# Nanobody mutations at a helical surface of a bacterial dehydratase

The binding site on this target, a putative bacterial pterin-4-alpha-carbinolamine dehydratase, is a largely helical surface where nonpolar side chains lie among glutamates and arginines. The chemical problem is to cover that mixed surface while compensating any charged group that loses its surrounding water.

Target sequence: MRLSEAEVRERLKGLPGWTYTGGRIEKRYPFRAFTDGLAFVNRVAAIAEALDHHPDVLLQYGSVTLMCTTHSEKGVTEKDFELAARCELALAEE

Starting nanobody (VHH, 125 residues): QVQLQESGGGLVQAGGSLRLSCTTSGFTSRRYVISWFRQAPGEEREFVGAIFGAVDYTYYADSVKGRFTISRDNAKNTFYLQMNSLKTEDTAVYYCAADIGLRESMDTPDSYDYWGQGTQVTVSS

Modelled complex:
Amino acid sequence: MRLSEAEVRERLKGLPGWTYTGGRIEKRYPFRAFTDGLAFVNRVAAIAEALDHHPDVLLQYGSVTLMCTTHSEKGVTEKDFELAARCELALAEE
Amino acid sequence: QVQLQESGGGLVQAGGSLRLSCTTSGFTSRRYVISWFRQAPGEEREFVGAIFGAVDYTYYADSVKGRFTISRDNAKNTFYLQMNSLKTEDTAVYYCAADIGLRESMDTPDSYDYWGQGTQVTVSS
């Protein structure tokens, strides 16, 4: 279940802007308005509840940072990648 | 209204290859996941793999990893399942499905709002 570093880096090729550090994958999303960042956090929360898998979230004045890991596996799993990919879908323009 | 139509099923010998198609219509946004599931007689539907609509992320069940590949042709509104190194245990009805509600995990059939009718793949020894 826990992915090797090579497996993580291969999967990151499908998720531009996501990086692997400290046993987790993470991405910083810039937002011009604080309320836009907060709206994104609420979308992330809904995704996390649906997957029963939750990121650490840092909401700052100009950004939101998502940090995904699987604590029970002490590393990154495919659940972290599904969560990250769904968060990217939440920002897709339509 | 979202519609999905599978095609490309048939009879193939073990070790062979087959490509399934899932032609889609009716999407109003790019916020969706397309997945392939399969069902053998008397079994539950089994997740095969998924592709995300607005990103280049794919994911595969362990049983098919390295043998199956999902791709898409946006000009034809079609998703493909390329199946290589087929085994007799790959025999099943294959369904494509679309999750636009994003309510559950991509490998859970209940997450998917729309289903194709299925296409039979039979792998003979």

Residues are numbered sequentially along each chain, without an antibody numbering scheme. Nothing here is measured in a laboratory: all structures and outcomes are computed predictions.

## V55K

Predicted affinity with V55K falls far below that of the starting design. Val55, in CDR2, rests against target Glu88, whereas the lysine variant cannot be placed reliably on the target. Lysine might seem a natural partner for glutamate, but without a dependable structure the cause of the loss stays open. Valine is kept.

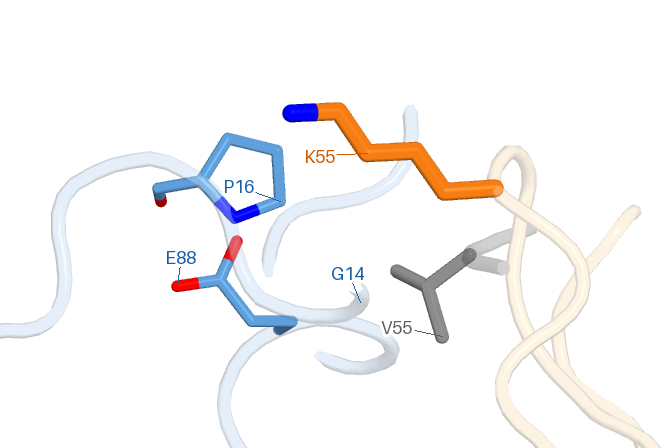
V55K, overlaid on the earlier pose near target Gly14, Pro16 and Glu88, with the old side chain gray, the new one orange and target residues blue. Only one of the repeated predictions is pictured each time, with dashes for its possible hydrogen bonds; the text follows the consensus of the predictions, so the two can differ.

## S111F

The effect of S111F on predicted binding is strongly detrimental. Ser111, in CDR3, has no persistent contact with the target, yet phenylalanine leaves the binding arrangement uncertain. Contacts do not explain this, although a bulky ring could disturb the loop's shape. Serine stays.

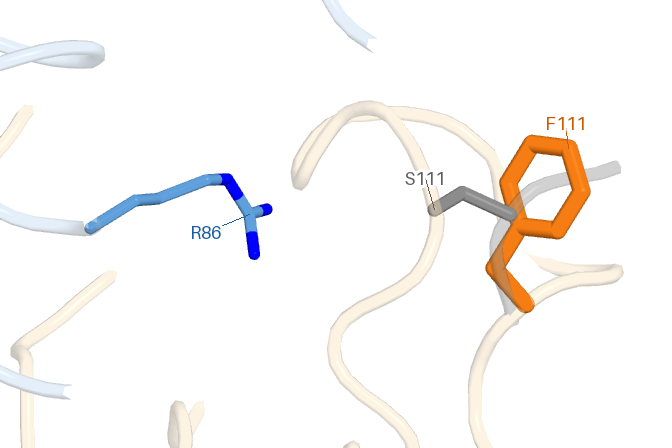
S111F, shown with target Arg86.

## Y57L

The binder receives Y57L, and the predicted outcome is a steep decline. Tyr57, in CDR2, lies against target Arg11, Leu15, Phe81 and Ala85 and hydrogen-bonds to Glu78. With leucine, no trustworthy complex emerges. Tyrosine is retained, and probably suits this patch by combining a broad ring with a polar tip.

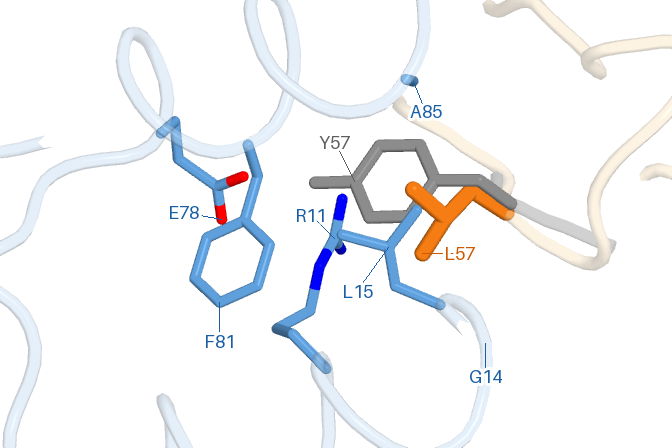
Y57L among target Arg11, Gly14, Leu15, Glu78, Phe81 and Ala85.

## E104G

The sequence containing E104G is predicted to bind more tightly than the starting design. Both residues at this CDR3 position hydrogen-bond to target Arg86 through their backbone. Binder Tyr57 gains contact with target Gly14, while hydrogen bonds disappear between binder Arg31 and the target Leu89 backbone, and between the binder Leu102 backbone and target Arg86.

Glycine may let the loop settle more easily, or help by removing a negative charge near an acidic surface. This variant becomes the best design so far.

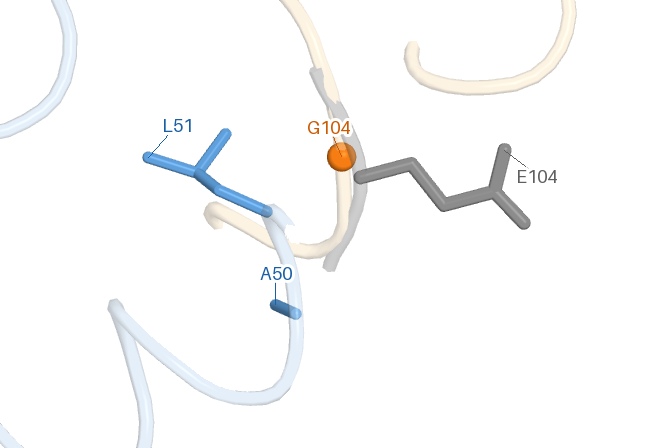
E104G beside target Ala50 and Leu51.

## F52V

The result for F52V is poorer predicted binding. Phe52, in CDR2, spans target Ala85, Arg86 and Leu89, and valine no longer reaches the arginine. Binder Arg31 also loses its hydrogen bonds to the backbone of target Ala90 and Ala92, though it escapes the like charge of Arg43. Valine seems too small to cover this stretch of helix and is dropped.

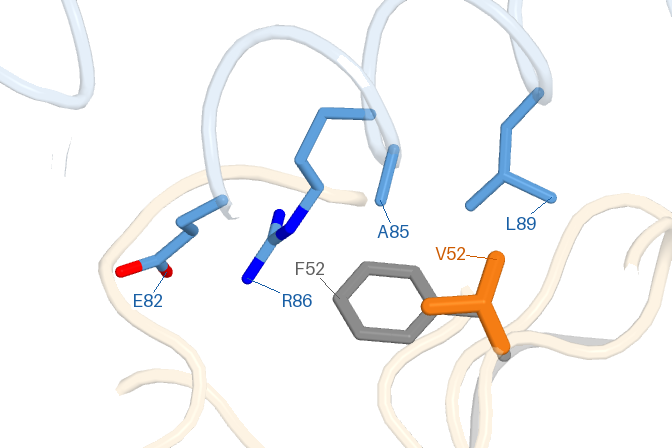
F52V facing target Glu82, Ala85, Arg86 and Leu89.

## F52Y

Predicted affinity with F52Y shows little departure from the best design so far. Tyrosine covers target Ala85, Arg86 and Leu89 as phenylalanine does, suggesting that the ring is what counts. Binder Tyr57 loses touch with target Gly14, and binder Ser105 loses its hydrogen bond to target Glu82, at no evident net cost. Phe52 stays.

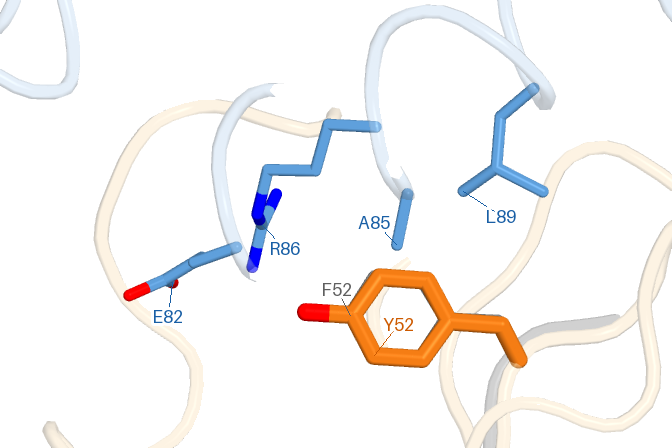
F52Y facing target Glu82, Ala85, Arg86 and Leu89.

## L102K

The effect of L102K on modelled binding is roughly neutral. In the best design so far, CDR3 Leu102 leans on target Leu89, while lysine finds no lasting partner. That leucine contact apparently contributes little in this setting, and lysine can presumably keep its charge in water. Leucine is carried forward.

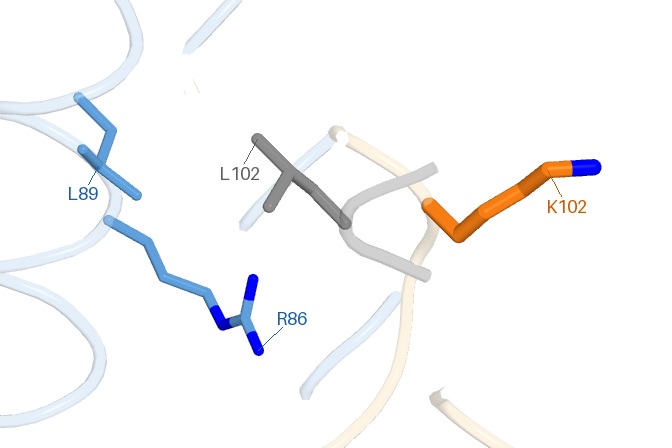
L102K near target Arg86 and Leu89.

## S105T

S105T is introduced into CDR3, and predicted binding improves. Ser105 hydrogen-bonds to target Glu82, whereas threonine only grazes target Ala50, Leu51, Glu82 and Arg86. Elsewhere, binder Val55 gains contact with target Leu15, and binder Leu102 with target Ile47 and Ala90, while binder Tyr57 leaves target Gly14.

The branched threonine may shape the loop so that its neighbors pack better, outweighing the lost hydrogen bond. S105T joins E104G in the best design so far.

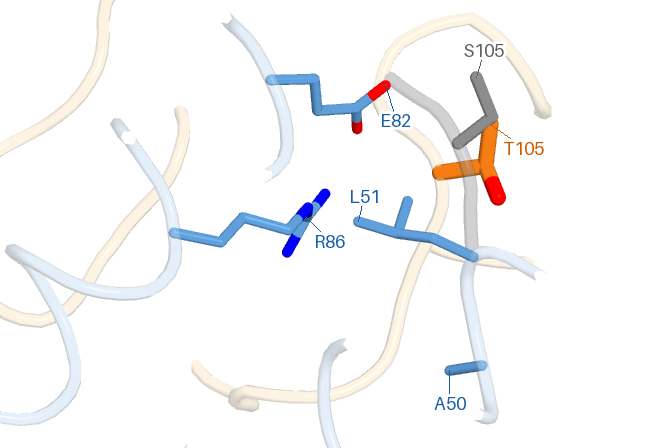
S105T with target Ala50, Leu51, Glu82 and Arg86.

## G104Y

The variant containing G104Y is expected to bind far more loosely. Its backbone hydrogen bond to target Arg86 survives, and binder Phe52 gains contact with that arginine. However, binder Val55, Tyr59 and Leu102 part from target Leu15, Arg11 and Ile47, respectively. Glycine is kept, and its advantage over both glutamate and tyrosine suggests a need for small size or backbone freedom.

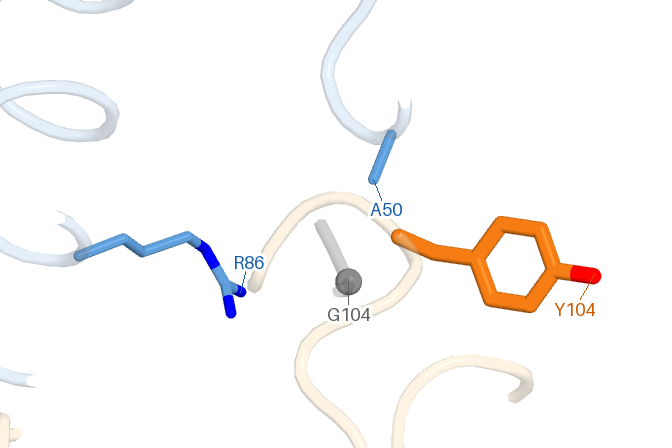
G104Y beside target Ala50 and Arg86.

## A54I

On balance, A54I leaves predicted binding about the same. Ala54, in CDR2, touches target Leu89, and isoleucine extends to Ala92 as well. Binder Phe52 gains contact with target Arg86, while binder Ser29 loses target Glu94. The extra nonpolar bulk seems to fit without benefit, so alanine remains.

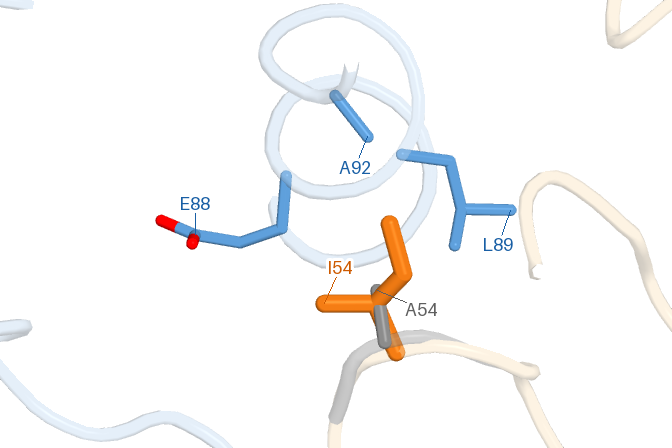
A54I near target Glu88, Leu89 and Ala92.

## L102W

Predicted affinity with L102W improves on the best design so far. Leucine contacts target Ile47, Leu89 and Ala90, while tryptophan covers Ile47, Arg86 and Leu89. Its broad indole may bridge the aliphatic side chains and the arginine, a common partner for aromatic rings.

Binder Phe52 also gains target Arg86, and binder Val55 trades target Leu15 for Leu89. Target Glu94 loses its contact with binder Ser29 and its salt bridge with binder Arg31. L102W is carried forward with E104G/S105T.

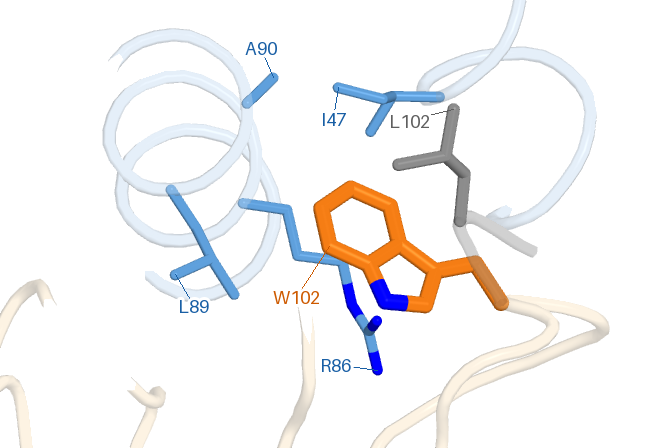
L102W with target Ile47, Arg86, Leu89 and Ala90, the earlier binder overlaid on the new pose.

## V33A

The effect of V33A on computed binding is severely detrimental. Val33, in CDR1, only brushes target Arg86 and Leu89, and alanine keeps no stable contact. Binder Tyr59 loses target Arg11, while binder Arg31 regains its salt bridge to target Glu94. These shifts hardly explain so large a loss; valine may brace the surrounding binding loops. It is retained.

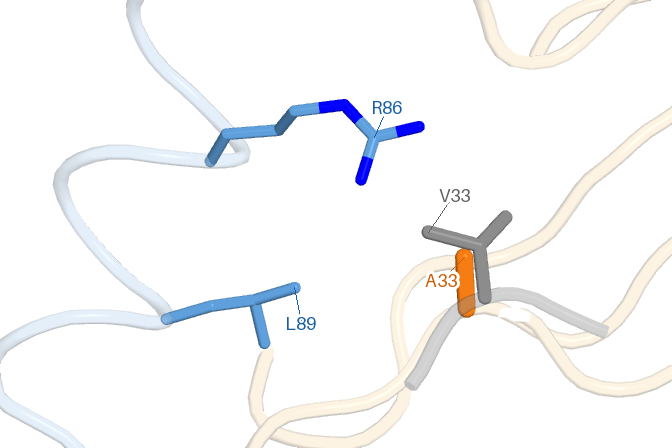
V33A near target Arg86 and Leu89.

## M106R

M106R is made in CDR3, and the predicted outcome is a large decline. Met106 lies against target Glu78 and Glu82, with a backbone hydrogen bond to the latter. Arginine preserves that bond and forms salt bridges with both glutamates. Binder Arg31 and Gly104 gain polar contacts too, but binder Val55 and Tyr59 lose target Leu89 and Arg11, respectively.

The new ion pairs may not repay the cost of stripping water from their charges and disturbing nearby packing. Methionine stays.

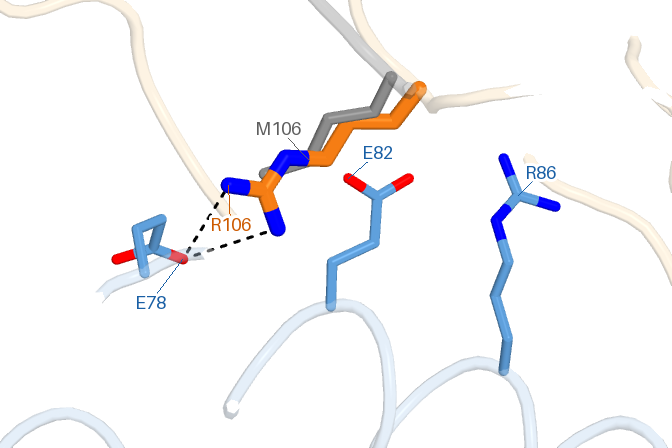
M106R with target Glu78, Glu82 and Arg86.

## M106T

The sequence containing M106T is predicted to bind more loosely. Threonine keeps the backbone bond and adds hydrogen bonds to target Glu82 and Arg86, but gives up methionine's packing against Glu78 and Glu82. Binder Tyr59 again loses target Arg11, while CDR1 regains contact with target Glu94. Both replacements suggest that methionine's flexible, uncharged surface is worth more here than added polar bonds, and it is kept.

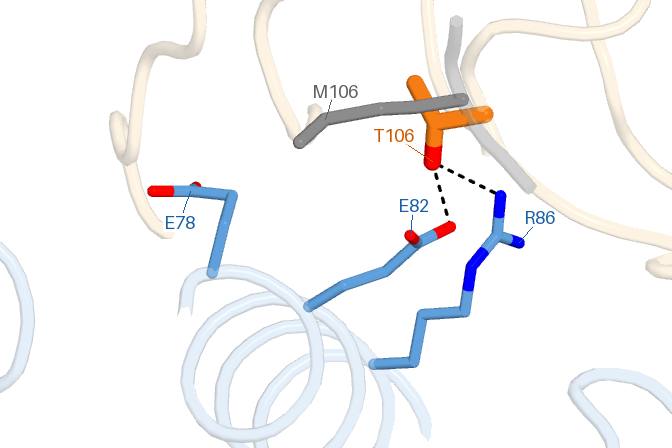
M106T with target Glu78, Glu82 and Arg86.

## R31N

The result for R31N is much poorer predicted binding. Arg31, in CDR1, rests against target Glu93. Asparagine keeps that contact, adds a hydrogen bond to it and reaches target Leu89, while binder Gly104 gains a backbone bond to target Arg86. The contacts do not account for the loss. Arginine, which stays, may provide longer-range attraction to the target's acidic C-terminus.

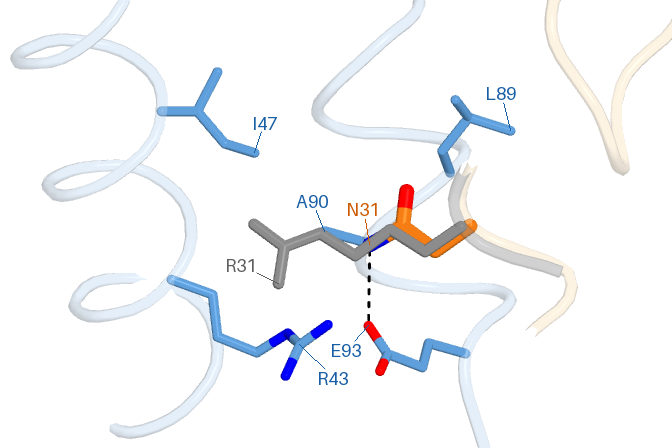
R31N among target Arg43, Ile47, Leu89, Ala90 and Glu93.

## W102Y

Predicted affinity with W102Y declines from the best design so far. Tyrosine retains target Ile47 and Leu89 and adds Arg43 and Ala90, but a backbone hydrogen bond replaces the packing against Arg86. Binder Ser29, Arg31 and Asp56 gain contacts, while binder Val55 and Tyr59 lose target Leu89 and Arg11, respectively. Tryptophan is retained, its larger ring perhaps fitting the arginine better.

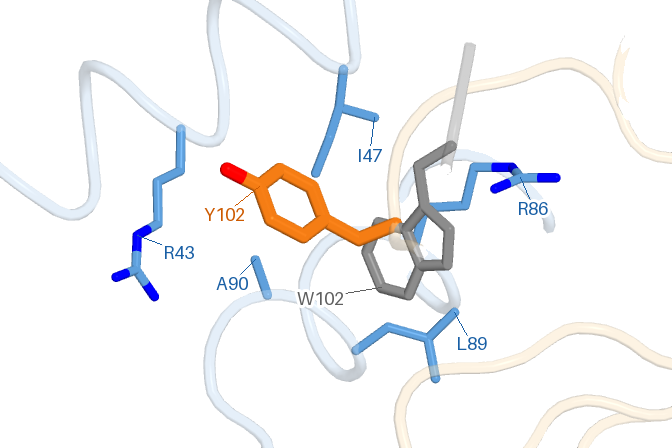
W102Y with target Arg43, Ile47, Arg86, Leu89 and Ala90, the earlier binder overlaid on the new pose.

## A54G

The effect of A54G on predicted binding is essentially neutral. Binder Ala54 now only skims target Leu89 and Ala92, and glycine skims Leu89 alone. Together with the isoleucine variant, this points to a tolerant position at the edge of the interface. Alanine stays.

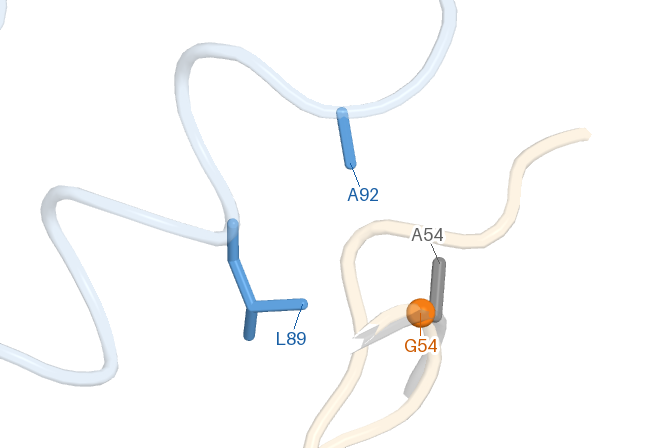
A54G near target Leu89 and Ala92.

## L102W/E104G/S105T and what the target wants

The best design overall carries L102W/E104G/S105T. Its predicted binding is far better than that of the starting nanobody, and its interface is modelled with confidence.

Final sequence: QVQLQESGGGLVQAGGSLRLSCTTSGFTSRRYVISWFRQAPGEEREFVGAIFGAVDYTYYADSVKGRFTISRDNAKNTFYLQMNSLKTEDTAVYYCAADIGWRGTMDTPDSYDYWGQGTQVTVSS

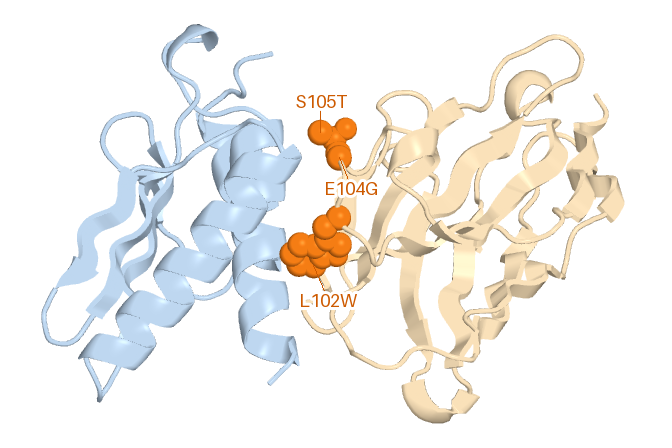
The whole final complex, with the target pale blue, the binder pale orange and the L102W/E104G/S105T mutations as orange spheres.

The predictions favor a binder that lays aromatic rings across the target's helices. Binder Tyr57 covers target Gly14, Leu15, Phe81 and Ala85 and hydrogen-bonds to Glu78. Phenylalanine or tyrosine at binder position 52 covers target Ala85, Arg86 and Leu89, and tryptophan is the preferred residue tried at 102, reaching target Ile47, Arg86 and Leu89. Binder Tyr59 lies against target Arg11 and Glu78, and binder Asp99 forms a salt bridge with target Arg86, though no variant tests either position.

Around this core, the predictions favor glycine at binder position 104, threonine at 105 and methionine at 106, along with the original Arg31, Val33, Val55 and Ser111. Position 54 accepts both smaller and larger side chains.

They disfavor replacing the rings at binder positions 52 and 57 with aliphatic groups, adding bulk at 104 or 111, and placing positive charge at 55 or 106 simply because target glutamates are close. Extra hydrogen bonds and salt bridges are an unreliable guide to predicted affinity at this site, and residues with little direct contact can still matter greatly.